# Side-chain replacements in a minibinder against a rosid BTB domain-containing protein

The target is a BTB domain-containing protein from rosids.

Target sequence: MHCTVGVVKTRFEGSRPGVVVPTSAMGLDFKELFESEVGCDIVFKVKSESFKAHKVVLAARSPVFRAQFFGPVGDPKQEEAVVEDIEPFIFKAMLLFIYSDKLPDIYEVMGSVPMCSYAVMMQHLVAAADLYNIDRLKLLCESKLCDEITIDNVATSLALAEQHHCPQLKAICLKFIANPSNLGGAYCFRI

Starting binder sequence: SELERNIEEFRREKNRIMRSGKPISEDDLAKLLGILIKIFKDQGHTISDSLQKEVIDAFREALQ

Co-folded model of the target and the binder:
Amino acid sequence: MHCTVGVVKTRFEGSRPGVVVPTSAMGLDFKELFESEVGCDIVFKVKSESFKAHKVVLAARSPVFRAQFFGPVGDPKQEEAVVEDIEPFIFKAMLLFIYSDKLPDIYEVMGSVPMCSYAVMMQHLVAAADLYNIDRLKLLCESKLCDEITIDNVATSLALAEQHHCPQLKAICLKFIANPSNLGGAYCFRI
Amino acid sequence: SELERNIEEFRREKNRIMRSGKPISEDDLAKLLGILIKIFKDQGHTISDSLQKEVIDAFREALQ
């Protein structure tokens, strides 16, 4: 049920008289493929968790995975890969994005009791997206971080922006740090 | 905590500079940067020399 039939098309597309065309289901179909594990040919070991995936889908969405599996020195017969220094829920969020082109809900990857805030999840996703060269995911996470800047997280976000070459996030963090009104009130929000 | 004290010091210094009505001095800029470096360190981060220059420029632009 990826759309509310009858209403969706009056705003964007296919709501013309005679024919209603729903929005694309391509992202949902690929997410369903990921969840079904049908045709998977690689298993990622991420700490105590495992994630099955499709090399060609990964290669289509990440130049790093493309090089790893199908590049001149890549291994197309690789059946397992160990992923280090990435939390399982972050790796899962990245995989869901690769397949569906959408950021998953925090609860979809962490369950009903989140281990960290959405902002912290976005910070980790910036690093993962940079590692695998998934530019659109990186920019989406930067955008979410800009929406939730606080005095408690701006130092980490600025450090990440410098480390991972995020000039747009960097500029906004610098403006936040220098703005008198933001720093005067931001600490109170934490309490 | 040390972080909370440094954040409060940063807020106080920005308020003092704003309320003075005078153009921000180089001593004021150095003090603000010094406190920010402590805040970064409290959270496990360092500020590169190039980033320090950008922070100073941001303060000059915003606190004029």

All structures and binding effects described here are computed predictions, and none has been measured.

## Helix 1 and the end of helix 2

The first mutant is Glu4Gln + Phe10Lys, both in binder helix 1. Glu4 has no stable contact with the target, whereas Phe10 rests against target Leu183. For binding to the target, the pair is predicted to be harmful. Neither new residue engages the target, and binder Lys14 loses its hydrogen bond to the backbone of target Asn179. A charged lysine is plausibly a poor substitute at a hydrophobic contact, although the two replacements are not separated.

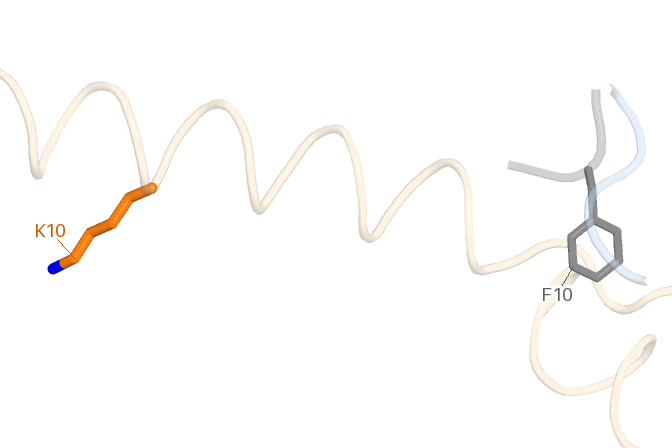
Phe10Lys, with the old binder laid onto the new pose, the old side chain gray and the new one orange; no target residue (blue in these close-ups) is near enough to appear. Here and below, any dashes link polar atoms that lie close in one sampled model; the text goes by what most predictions agree on, which may be fewer bonds.

The next mutant is Phe10Leu + Met18Leu + Gln43Asn + His45Thr. Besides Phe10, it alters Met18, which lies against target Pro180, and Gln43 of helix 2, which hydrogen-bonds to the backbone of target Asp152. His45, in the following loop, hydrogen-bonds to target Thr156 and touches Ala159. Relative to the parent sequence, the combination is likely detrimental to binding. Leu10 misses the target, Leu18 only grazes Pro180, and Thr45 keeps the Ala159 contact while Asn43 takes over the bond to Thr156. Shorter side chains may leave the interface less well filled.

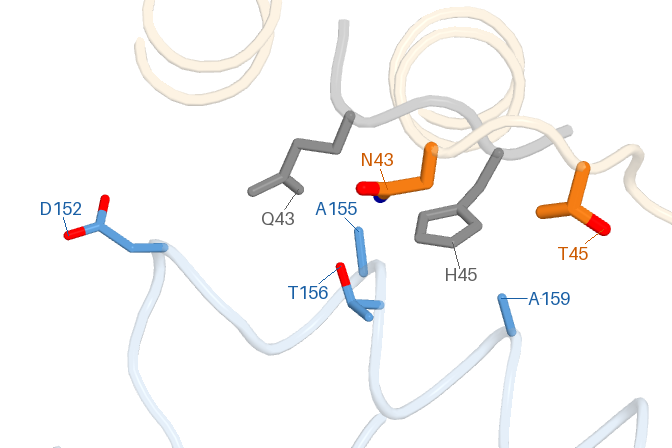
His45Thr and Gln43Asn beside target Asp152, Ala155, Thr156 and Ala159.

## Helix 3 and the loop before it

Ser48Val + Glu54His replaces a loop serine that brushes target Glu162 and a helix 3 glutamate that lies near Glu162 and forms a salt bridge with target Lys170. If the binder takes on both replacements, its engagement with the target will likely be severely impaired. The complex cannot be modelled reliably, so the new contacts are unknown. Loss of the negative charge facing Lys170 is one possible cause, and valine may also suit the loop poorly.

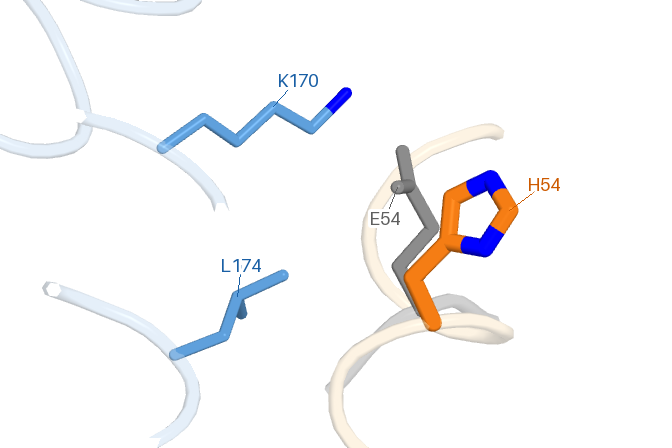
Glu54His, with the mutant laid onto the earlier design's pose, near target Lys170 and Leu174.

Gln43Lys + His45Asn alters the residues that hydrogen-bond to target Asp152 and Thr156. Its computed effect on binding is harmful. Lys43 forms a salt bridge with Asp152, and Asn45 bonds to Thr156 but touches Ala155 instead of Ala159. Farther away, binder Lys14 loses its bond to target Asn179 and binder Leu63 leaves target Pro180. The new polar contacts may therefore come at the price of a poorer fit elsewhere.

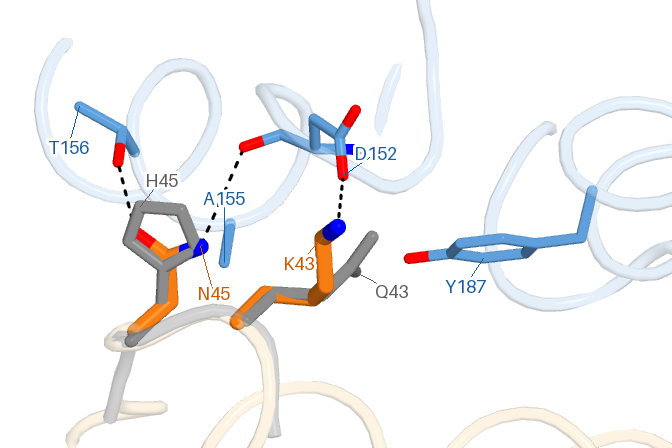
His45Asn and Gln43Lys, with the old binder laid onto the new pose, near target Asp152, Ala155, Thr156 and Tyr187.

Glu4Met + Gln43Leu + Glu54Tyr + Ala62Leu changes the non-contacting Glu4, the partners of target Asp152 and Lys170, and a helix 3 alanine that sits against target Ala178. Compared with the parent sequence, this mutant is likely very detrimental to binding. No dependable placement on the target emerges. Removing two polar partners and adding bulk beside Ala178 could each contribute.

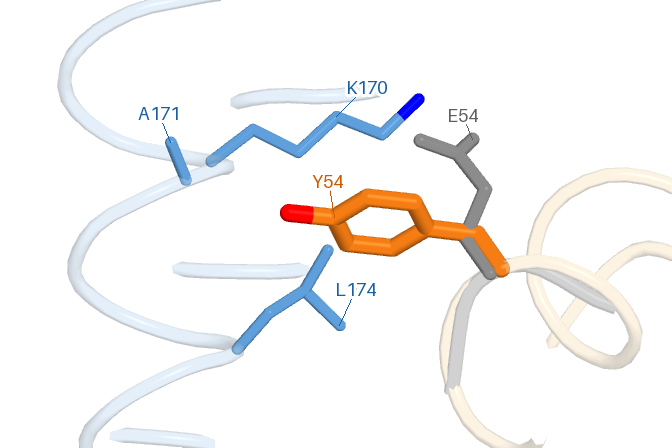
Glu54Tyr, with the mutant laid onto the earlier design's pose, near target Lys170, Ala171 and Leu174.

## Contacts along the three helices

Arg11Glu reverses the charge of a helix 1 residue that touches target Gly184. With this replacement, engagement with the target will likely be enhanced, and the mutant becomes the parent sequence. Glu11 makes only a glancing contact with target Ile151, which does not explain the gain. One possibility is that glutamate stabilizes the binder's own helix by pairing with nearby Lys14.

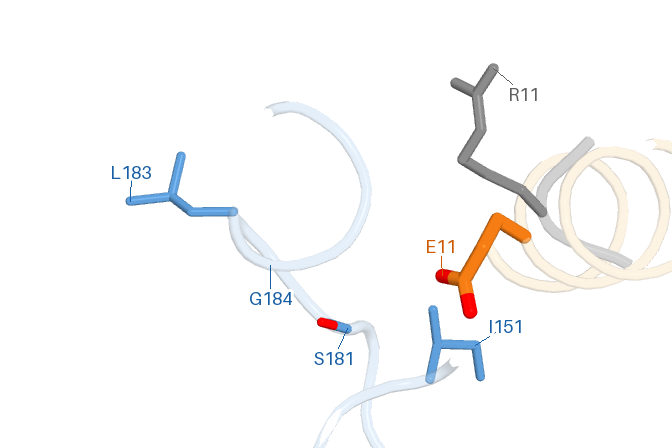
Arg11Glu among target Ile151, Ser181, Leu183 and Gly184.

In Glu8Gly + Leu51Val, the helix 1 glutamate has no target partner, while the helix 3 leucine lies against target Leu158 and Glu162. For binding, the pair is expected to be harmful. Val51 reaches the same target residues and Gly8 reaches none, so the contacts offer no clear explanation. Both residues favor helices less than those they replace, and valine offers less hydrophobic surface.

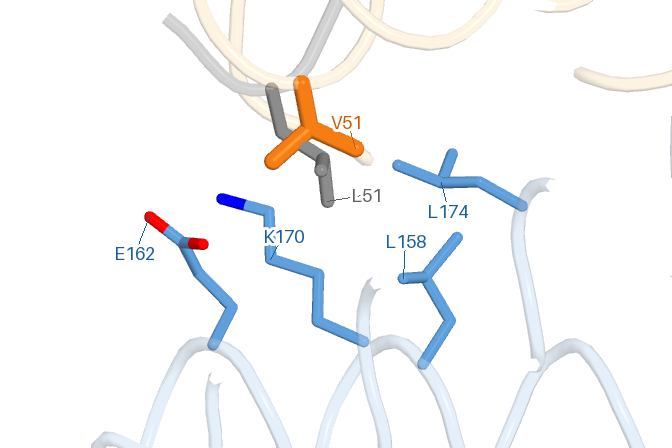
Leu51Val beside target Leu158, Glu162, Lys170 and Leu174.

Gln43Lys + Ala62Gly revisits the binder residues that meet the backbone of target Asp152 and the small side chain of Ala178. Relative to the parent sequence, the pair is likely beneficial for binding, and both replacements are carried forward. Lys43 preserves the backbone hydrogen bond and also lies along Asp152 and Ala155, while the backbone of Gly62 bonds to target Asn179. Glycine may let the end of helix 3 settle closer. Lys43 also appeared in an unfavorable mutant, so its effect needs to be read in context.

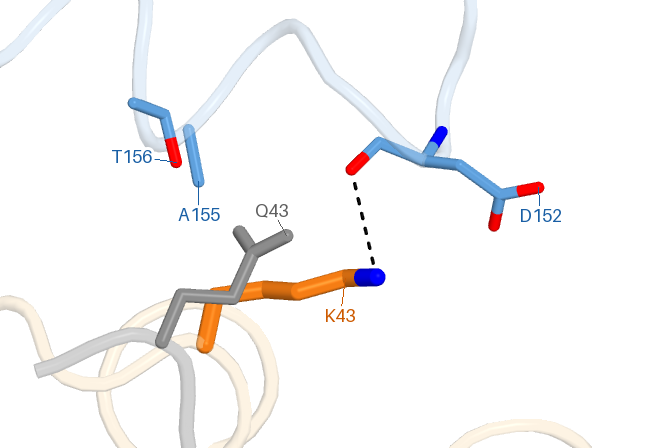
Gln43Lys beside target Asp152, Ala155 and Thr156.

## Helix 2 and its neighbors

Leu32Ala shortens a helix 2 residue with no persistent target contact. If the binder takes on this replacement, its engagement will likely be preserved, and the parent sequence is retained. Ala32 also stays clear of the target, which probably explains the tolerance. The bond from binder Lys14 to target Asn179, absent in the current parent sequence, reappears without evident benefit.

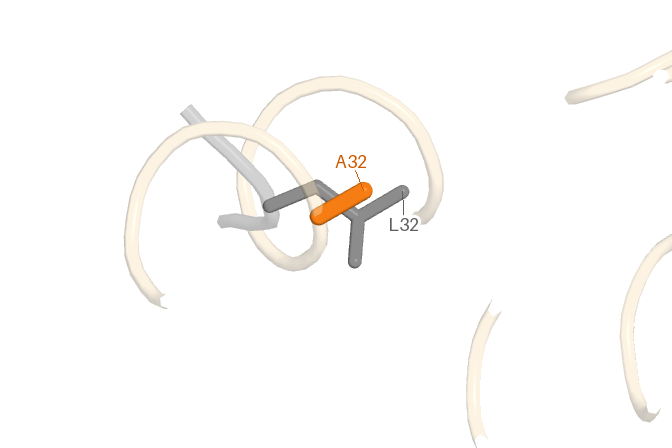
Leu32Ala, with no target residue close enough to be drawn.

Lys43Asn replaces the lysine that bonds to the backbone of target Asp152 and touches Ala155. For binding to the target, it is predicted to be inconsequential, and Lys43 stays. Asn43 only skims Asp152, Ala155 and Thr156, while the Lys14 bond to Asn179 returns. The lysine's contacts thus seem dispensable here, which suggests, without proving, that Gly62 contributed to the earlier gain.

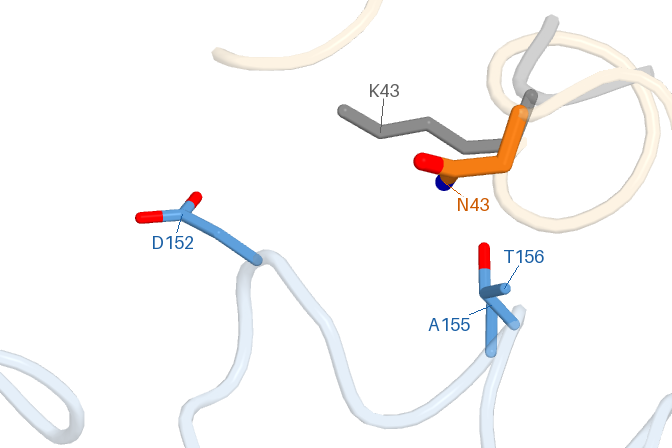
Lys43Asn beside target Asp152, Ala155 and Thr156.

Ile7Tyr + Lys14Val + Phe40Tyr + Glu54Asp spans all three helices. Ile7 touches target Ile151, Lys14 bonds to the backbone of Ile177, Phe40 nestles against Ala155, Leu158 and Ile177, and Glu54 pairs with Lys170. Relative to the parent sequence, the set is likely highly detrimental to binding. Yet Tyr7 and Tyr40 form hydrogen bonds to the backbones of Ile151 and Ala155, Val14 meets Pro180 and Leu183, and Asp54 keeps the salt bridge. The cost may lie around target Ile177, which loses its bond from position 14 and its contacts with binder residues 36 and 40, although binder Val55 now reaches it.

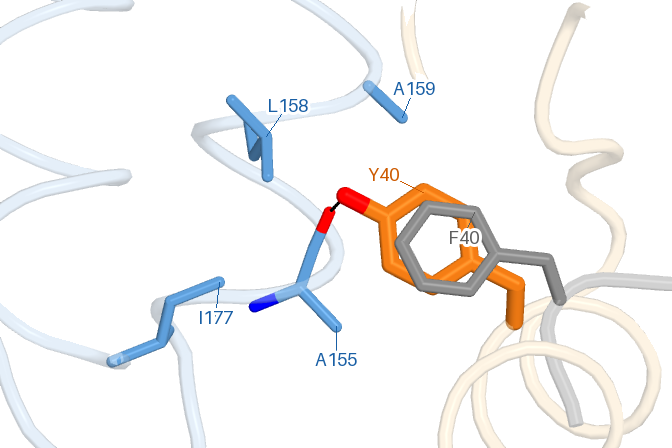
Phe40Tyr among target Ala155, Leu158, Ala159 and Ile177.

## Helix 3 and the chain ends

Glu8Asp + Gln64Asn shortens residues in helix 1 and at the C-terminus, neither of which engages the target. With both replacements, engagement will likely be preserved, and neither is adopted. The new side chains keep the same chemistry and remain outside the interface, as a neutral result would suggest. The Lys14 bond to Asn179 appears again.

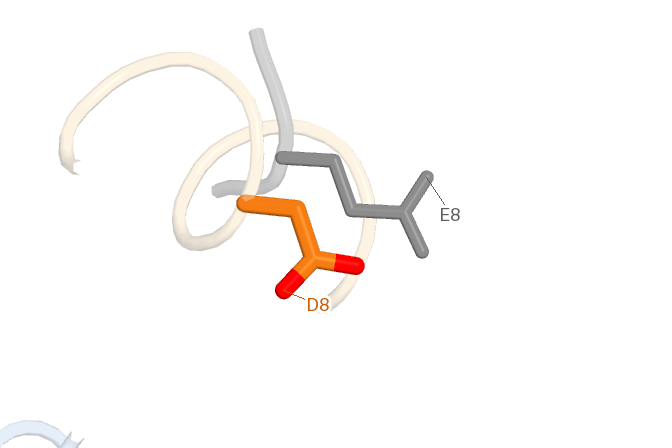
Glu8Asp, with no target residue within drawing range.

Glu54Met alters only the binder glutamate that pairs with target Lys170 and lies near the like-charged Glu162. Its predicted effect on binding is severely harmful. Met54 rests against Lys170 and Leu174 but cannot form a salt bridge, and the return of the Lys14 bond to Asn179 does not compensate. The attraction to Lys170 apparently outweighs any repulsion from Glu162. This reading fits the histidine and tyrosine mutants. The aspartate mutant fared poorly despite keeping the bridge, so either side-chain length also matters or its other replacements were responsible.

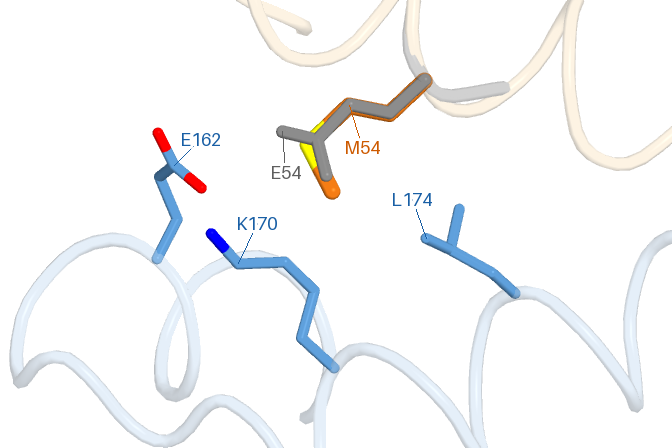
Glu54Met among target Glu162, Lys170 and Leu174.

Leu63Ala trims a residue in the binder's tail that, in this parent sequence, just reaches target Ala178. The replacement is likely neutral for binding and is not kept. Ala63 loses touch with the target, while binder Phe10 gains contact with Ile151 and Lys14 both touches and bonds to Asn179. The leucine's marginal contact probably contributes little.

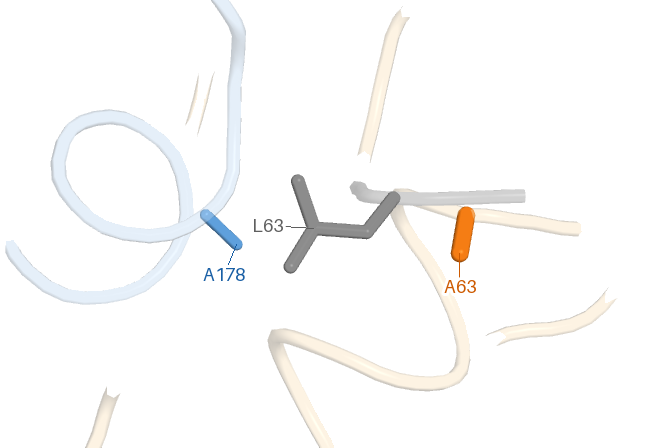
Leu63Ala near target Ala178.

Ala58Val enlarges a helix 3 residue that faces target Leu174. If the binder takes it on, engagement will likely be impaired. Val58 touches both Leu174 and Ala178, so added contact is not necessarily a better fit. A branched side chain may crowd this close approach or strain the binder helix.

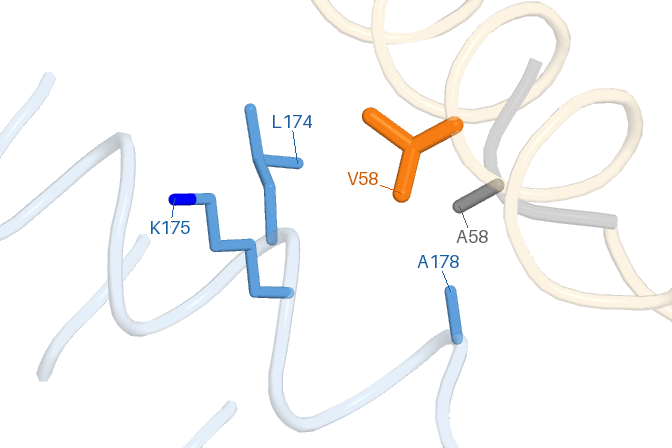
Ala58Val beside target Leu174, Lys175 and Ala178.

## Helix 1, helix 2 and the adjoining loop

In Glu4Arg + Phe10Met + Asn15Ala + His45Leu, Glu4 and Asn15 have no target partners, Phe10 now lies against target Ile177, and His45 bonds to Thr156 and touches Ala159. For binding, the set is predicted to be beneficial, and it becomes the parent sequence. Arg4 forms a salt bridge with target Asp152, Met10 grazes Ile177, Ala15 stays off the target, and Leu45 retains only the Ala159 contact. Binder Lys14 regains its bond to Asn179, and Glu54 sits more snugly against Lys170. The new charge pair, a hydrophobic partner for Ala159 and a helix-favoring alanine may all help, but none is isolated.

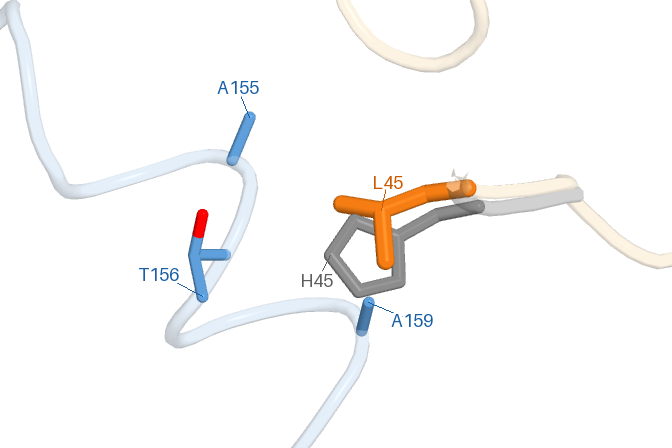
His45Leu beside target Ala155, Thr156 and Ala159.

Lys38Arg exchanges one basic residue for another at a helix 2 position that does not contact the target. Relative to the parent sequence, it is likely neutral for binding, and Lys38 is retained. Arg38 also finds no partner, and binder Glu54 loses its close packing with target Lys170 but keeps the salt bridge. Conserving charge outside the interface presumably changes little.

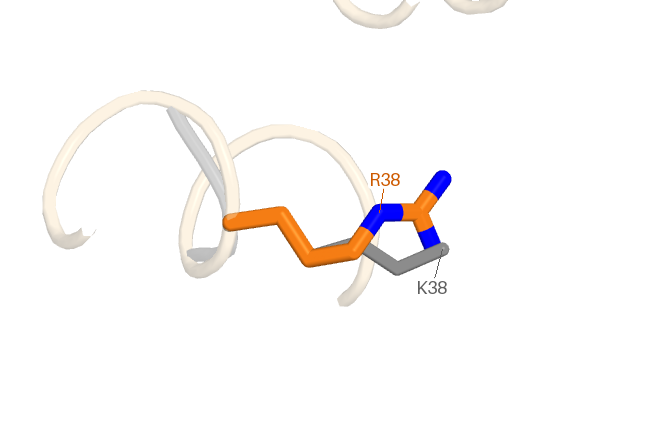
Lys38Arg, with no target residue near enough to be shown.

## What the target wants from a binder

The best design carries Glu4Arg + Phe10Met + Arg11Glu + Asn15Ala + Gln43Lys + His45Leu + Ala62Gly. Its interface is modelled with confidence, and it is predicted to bind far better than the starting binder.

Final binder sequence: SELRRNIEEMEREKARIMRSGKPISEDDLAKLLGILIKIFKDKGLTISDSLQKEVIDAFREGLQ

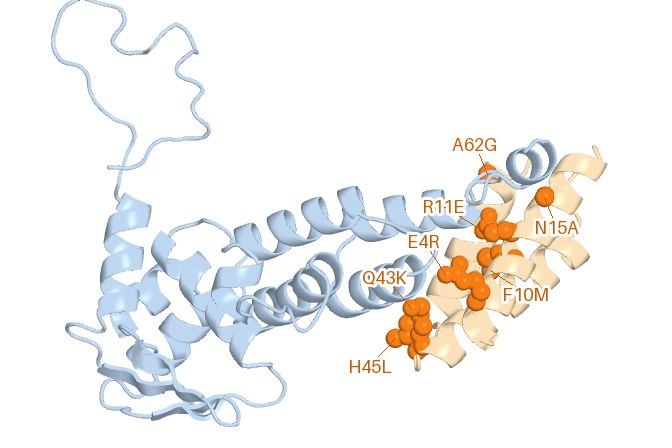
The final complex, with the target pale blue, the binder pale orange and the side chains that differ from the start as orange spheres.

The predictions favor a hydrophobic binder face against the target's helices. Binder Phe40, Leu45 and Leu51 cover target Ala155, Leu158 and Ala159, while Val55, Ala58 and Phe59 cover Leu174, Ile177 and Ala178. At the target's loops, binder Ile7 and Glu11 meet Ile151, Glu11 also reaches Leu183, and Met18 and Leu63 meet Pro180. Several of these positions are never varied alone, so their roles rest largely on the modelled structure.

Among the polar contacts, glutamate at binder position 54, facing target Lys170, has the clearest support. The best design also uses Lys14 to bond to the backbones of Ile177 and Asn179, and Arg4 and Lys43 to engage Asp152, although asparagine is tolerated at 43. Glutamate is favored over arginine at 11, and small residues appear to suit 58 and 62. The hydrogen bond to target Thr156 seems unnecessary, and binder positions 32, 38, 63 and 64 tolerate the replacements tried.

The predictions argue against removing the negative charge at 54 or putting valine at 58. Less certainly, they disfavor shortening Leu51 while placing glycine in helix 1, and disturbing the contacts around target Ile177, even in exchange for new hydrogen bonds.